Mutating a minibinder against a bacterial GIY-YIG nuclease family protein

How can a small protein grip a surface where greasy side chains lie among charges and exposed backbone? This site on a bacterial GIY-YIG nuclease family protein spans a helix, a short stretch of strand and nearby loops. Covering nonpolar groups is generally favorable, but polar groups that lose their water need new partners.

The target sequence: MTSGIYQLLIYLPYKVDIEIGKLGRFQFKSGYYVYTGSAMNGLESRITRHKRKQKRLHWHIDYLLEYAEIIDAVTYPTKDRLECAFNNRILLMQNCQIPVKYFGSSDCNCITHLLYFEEKPNIAP

The starting binder, 66 residues long: MPPSKFIDKDGKLSPELREYLQEALLETIKEFKPEGDKRLLEILKEYFKKNPGKYSKSFLEKVEKI

Every structure and effect described here comes from a computed assessment of the interface, not from measurement. Each mutant is made from the current lead and compared with it, beginning with the starting binder.

1. What do K54F and Y55S do in the loop after the binder's second helix? They are predicted to leave binding about the same, and neither is kept. Binder Y55 rests on target L92 and hydrogen-bonds to the backbone of target R89, whereas serine only grazes L92. Meanwhile, F54 keeps the lysine's contact with target Q94, adds M93 and forms a backbone hydrogen bond with L92. Gains at one position may offset losses at the other.

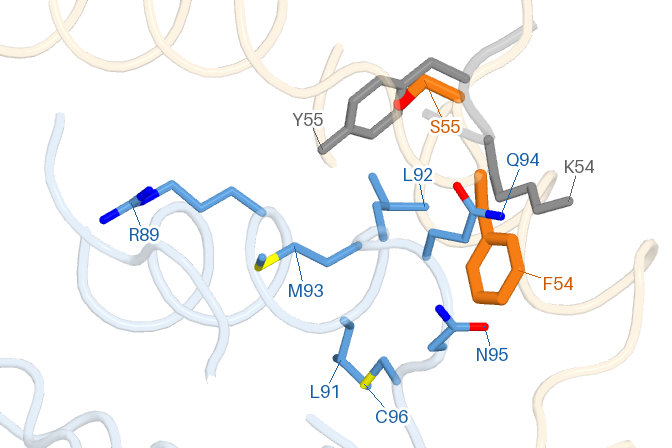
K54F and Y55S beside target R89, L92, M93 and Q94, with old side chains in gray, new ones in orange and target residues in blue. Here and below, any dashes link polar atoms that lie close in one sampled model; some don't hold up in repeat predictions, and the text doesn't count them.

2. How does the binder respond to M1R at its N-terminus and L44P in its second helix? Predicted binding is essentially unchanged, so the starting design stays. Either residue at position 1 only brushes target N109. Proline gives up the leucine's contact with target F86, while binder Y47 gains one with target M93. Since proline usually strains a helix, the contacts do not fully explain this tolerance.

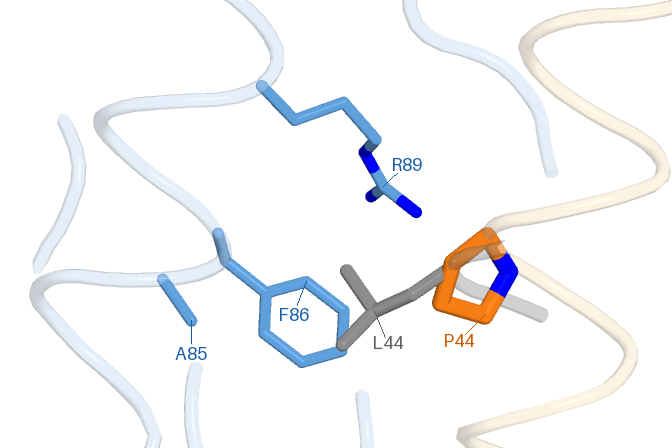
L44P near target A85, F86 and R89.

3. What happens when two loop glycines gain methyl groups through G11A and G36A? The pair is predicted to diminish binding and is dropped. Binder G11 makes a backbone hydrogen bond with target I98, and G36 lies at the fringe of target D80. The mutant cannot be placed reliably, so its contacts are unknown. One of these loops may need a backbone shape that suits glycine better than alanine.

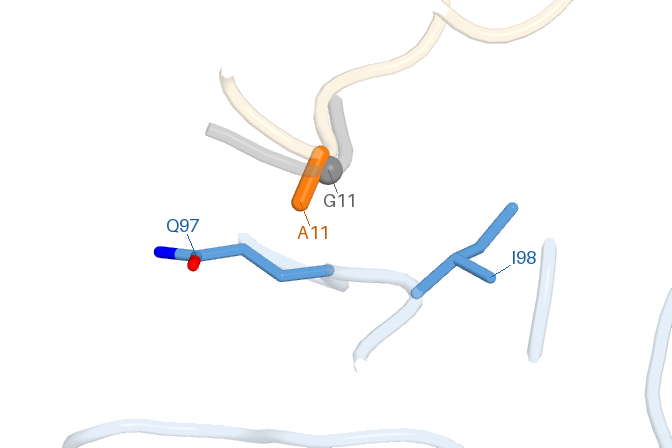
G11A with target Q97 and I98.

4. What comes of S4A in the opening loop together with L44F in the second helix? This mutant is predicted to boost binding greatly and becomes the current lead. Where leucine met target F86, phenylalanine lies against A85, F86 and R89, and binder L25 gains contact with target R89 and L92. Position 4 loses its hold on target K101. The broad ring plausibly fills the space along the target helix better, although neither mutation is tested alone.

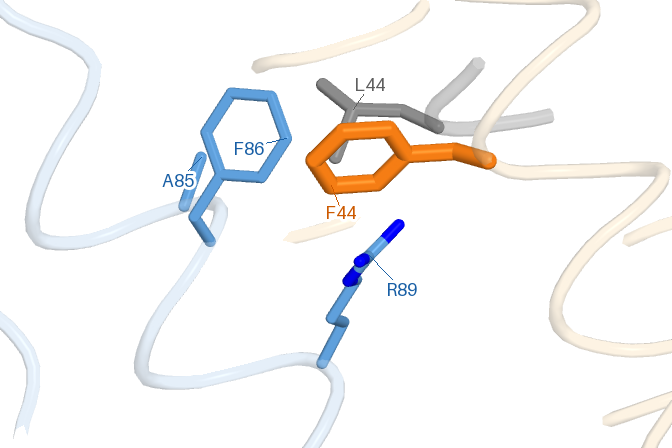
L44F alongside target A85, F86 and R89.

5. How do Q22R and L25V, both in the first helix, fare? They are predicted to diminish binding and are not carried forward. Arginine touches target L92 just as glutamine does. Valine also keeps L92, but trades target A85 and R89 for N88. Its shorter reach and weaker preference for helices may account for the decline, though the added charge at position 22 could contribute.

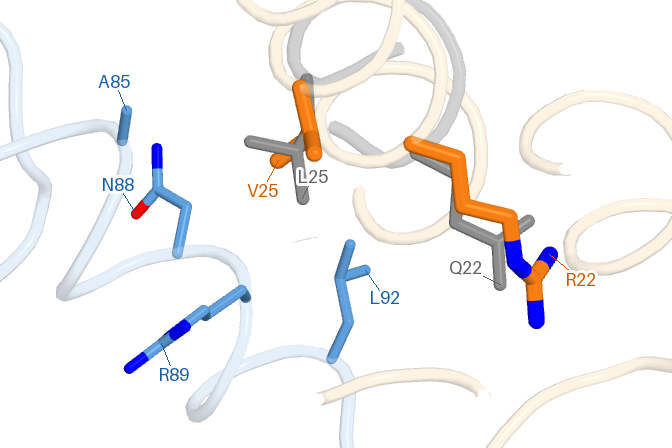
L25V and Q22R near target A85, N88, R89 and L92.

6. What is the effect of I7V and K12I in the opening loop? Binding is predicted to diminish, so the current lead stands. Valine retains the isoleucine's contacts with target I98, K101 and I111. At position 12, the long lysine lies along target Q97, which isoleucine scarcely reaches. Binder Y47 also parts from target M93, so several small losses may be adding up.

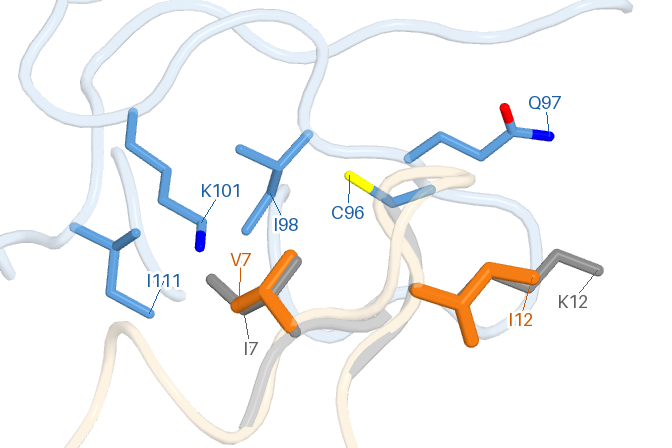
I7V and K12I with target Q97, I98, K101 and I111.

7. Does binding change with D10F in the opening loop and L21V in the first helix? The mutations are predicted to diminish it and are set aside. Position 10 only skims target Q97 before and after, probably leaving the new ring exposed to water. V21 sits more closely against target N88, L91 and L92 than leucine does, but binder L25 loses target L92 and binder F32 loses target D80. Closer contact at one spot need not improve the whole interface.

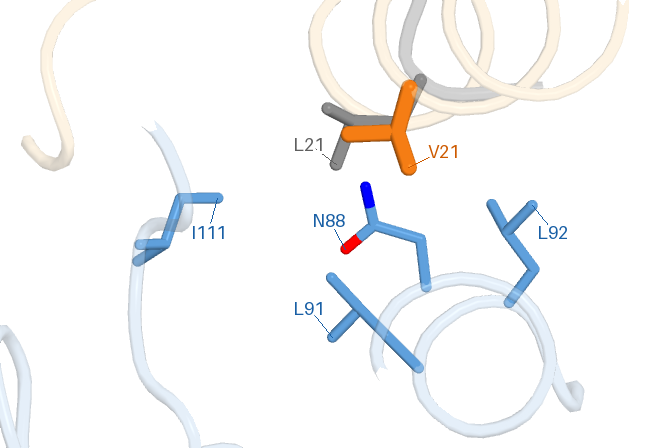
L21V among target N88, L91, L92 and I111.

8. What if the first helix gains one ring and loses another, through L21Y and F32I? This exchange is predicted to diminish binding and is not kept. Tyrosine turns glancing contacts with target L91, L92 and I111 into firm ones and hydrogen-bonds to the I111 backbone. I32 keeps target L82 but loses D80. The binder also shifts, drawing its L25 away from target A85 and L92, which may cost more than the tyrosine adds.

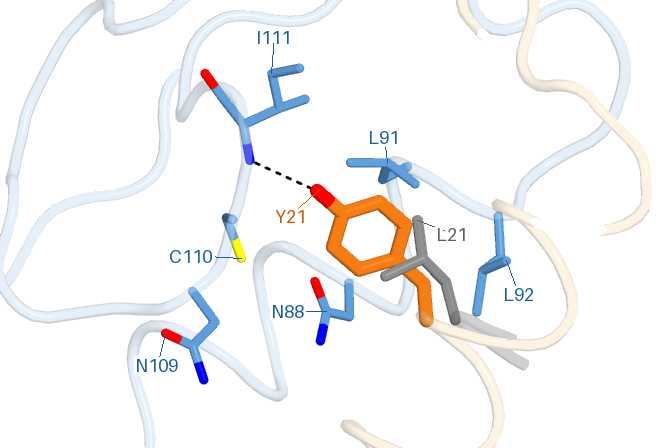
L21Y beside target L91, L92 and I111.

9. Where do L25I in the first helix and S56P in the loop after the second take the design? They are predicted to diminish binding, and both are discarded. Isoleucine keeps target R89 but exchanges A85 and L92 for N88, while proline loses the serine's faint contact with target Q94. Like valine, isoleucine branches close to the backbone and misses A85, suggesting that shape matters at position 25 as well as greasiness.

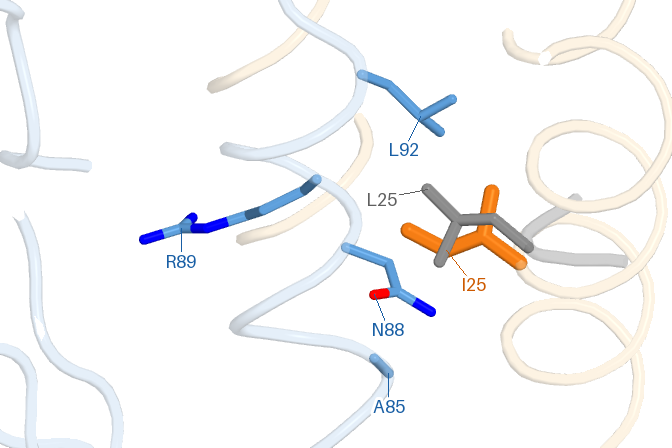
L25I near target A85, N88, R89 and L92.

10. What follows from Y55D and S56H in that same loop? The mutant is predicted to diminish binding sharply and is rejected. Binder Y55 covers target L92 and M93 and hydrogen-bonds to the R89 backbone, while S56 brushes Q94. Neither replacement stays in contact with the target. A short, charged aspartate is probably ill suited to this nonpolar patch, and unlike the earlier serine it has no neighboring F54 that might compensate.

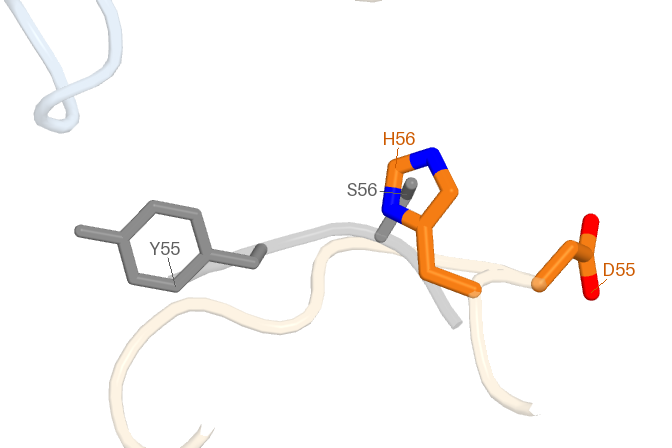
Y55D and S56H, with the old binder laid onto the new pose and no target residue near enough to draw.

11. How about E35K at the end of the first helix with L40M in the second? Together they are predicted to boost binding, and this mutant becomes the current lead. Methionine keeps the leucine's contacts with target L82 and F86 and extends to T78. Nearby, binder R39 gains a hydrogen bond to the backbone of target P77, and binder I43 meets target Y76. K35 has no lasting contact, but it replaces a negative charge at the edge of target D80. A more flexible fit, reduced repulsion or both could be responsible, even though binder D37 now lies close to D80.

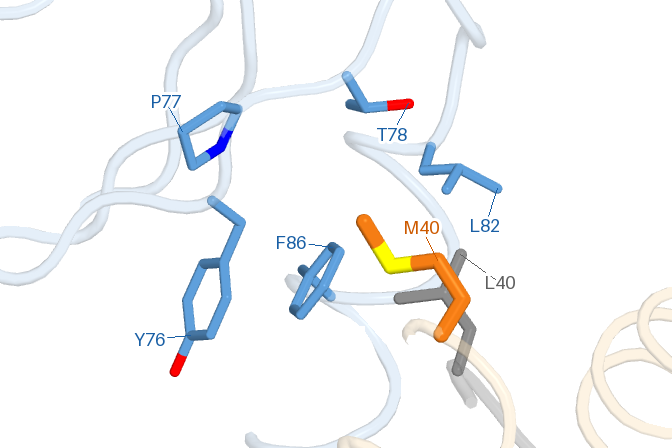
L40M with target Y76, P77, T78, L82 and F86.

12. What do I7M and L13P bring to the opening loop? Predicted binding holds about level, and the current lead is retained. M7 keeps target I98 and K101 but loses I111, which binder F6 picks up. Proline preserves the leucine's contact with target L91 and adds I98. The loop appears able to cover this nonpolar patch in more than one way.

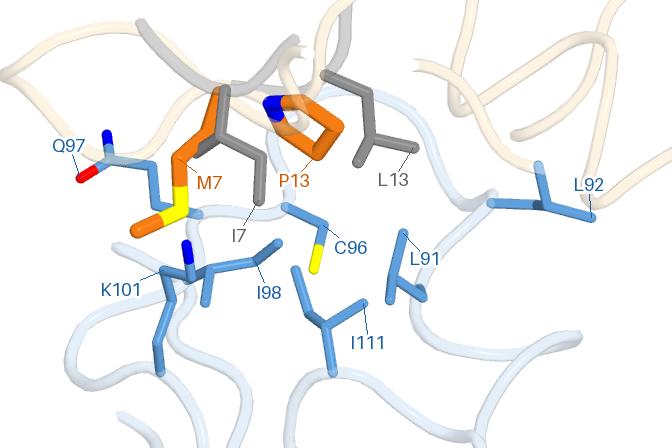
L13P and I7M near target L91, I98, K101 and I111.

13. What results from pairing R18G in the first helix with Y55L in the loop after the second? The pair is predicted to diminish binding and is left behind. Glycine cannot make the arginine's hydrogen bond to the backbone of target L92. Leucine still touches L92, but loses target M93 and lacks the hydroxyl to bond with the R89 backbone. A new salt bridge between binder K35 and target D80 apparently does not make up for these losses.

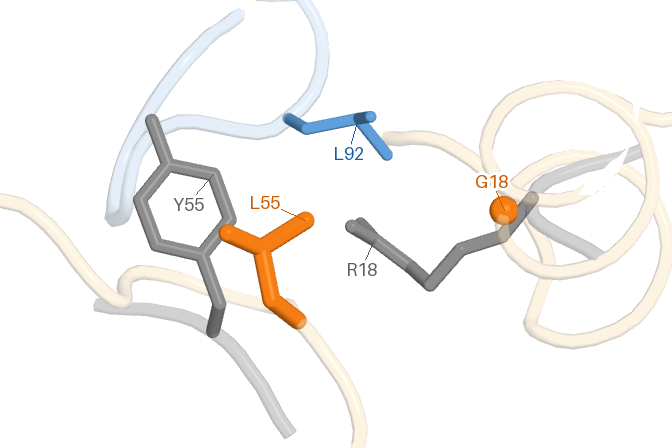
Y55L and R18G near target L92, with the old binder laid onto the new pose.

14. How does the second helix take I43P and Y47G? Binding is predicted to diminish greatly, so neither is adopted. Proline still contacts target Y76 and F86 and adds P125. Glycine gives up the tyrosine's contact with target I123, its hydrogen bond to the N122 backbone and most of its contact with R89. The missing ring is a likely cause, but proline and glycine a turn apart may also destabilize the helix.

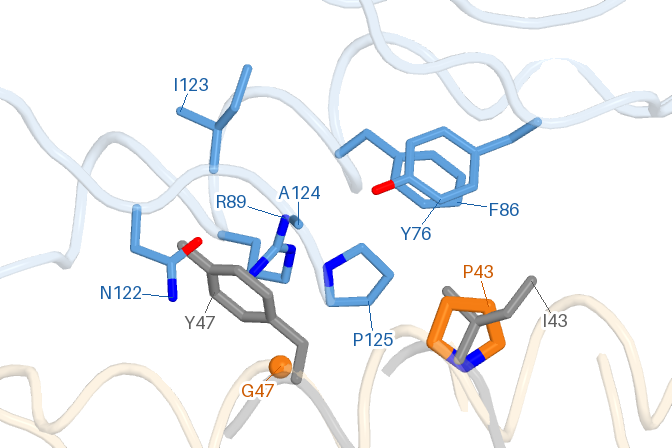
Y47G and I43P with target Y76, F86, R89, N122, I123 and P125.

15. What happens with L25R in the first helix and F44L in the second? They are predicted to diminish binding severely, and the current lead remains. Binder L25 and F44 both lie against target A85 and R89, with F44 also meeting F86. No dependable arrangement emerges for the mutant, so any explanation is tentative. Arginine would bring a positive charge toward target R89, while leucine removes the ring introduced in mutant 4.

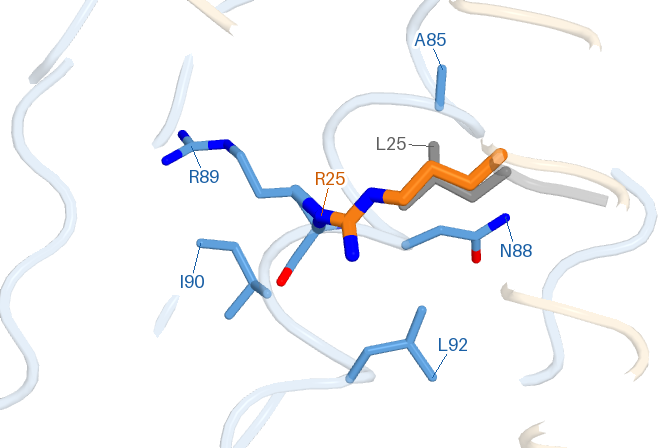
L25R with target A85, N88, R89 and L92.

16. What is the result of replacing an arginine in each of these helices, through R18L and R39K? This mutant is predicted to diminish binding markedly and is not kept. Binder R18 and R39 hydrogen-bond to the target backbone at L92 and P77, respectively. Leucine only grazes L92, and lysine, despite keeping the charge, finds no stable partner. Arginine's reach and hydrogen-bonding head probably matter at one or both positions.

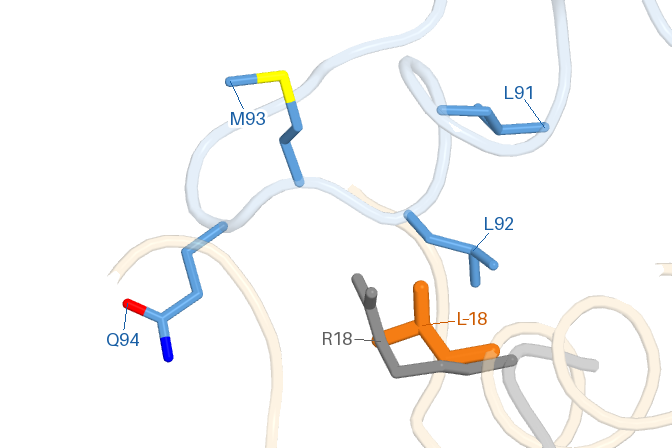
R18L beside target L91, L92, M93 and Q94.

The best design overall is mutant 11, which carries S4A, E35K, L40M and L44F and is predicted to bind far better than the starting binder.

Its sequence: MPPAKFIDKDGKLSPELREYLQEALLETIKEFKPKGDKRMLEIFKEYFKKNPGKYSKSFLEKVEKI

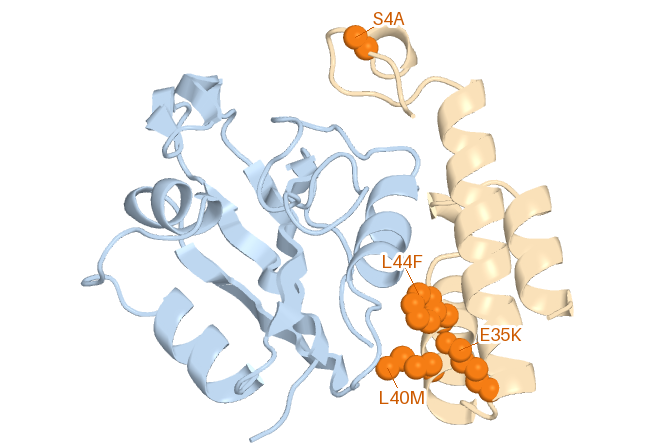
The whole final complex, with the target in pale blue, the binder in pale orange and side chains that differ from the start as orange spheres.

What, then, does this target want from a binder? The predictions favor a nonpolar center laid along target L82, A85, F86 and R89, supplied by leucine at binder position 25, phenylalanine at 44 and flexible methionine at 40, with F32 and I43 alongside. A second patch, target L91, I98 and I111, suits nonpolar residues at binder positions 7 and 13, with some freedom of shape.

Around these patches, the predictions favor side chains that hydrogen-bond to the target's backbone: arginines at binder positions 18 and 39, and tyrosines at 47 and 55, whose rings also cover target surface. Y55 is replaced without predicted cost only in company with K54F.

They disfavor charged or beta-branched residues at binder position 25, aspartate at 55, glycine at 47 with proline at 43, and alanines in place of both G11 and G36. Neither valine nor tyrosine at 21 accompanies an improvement, despite closer contacts. Because the mutations come in pairs, each preference at a single position remains an inference.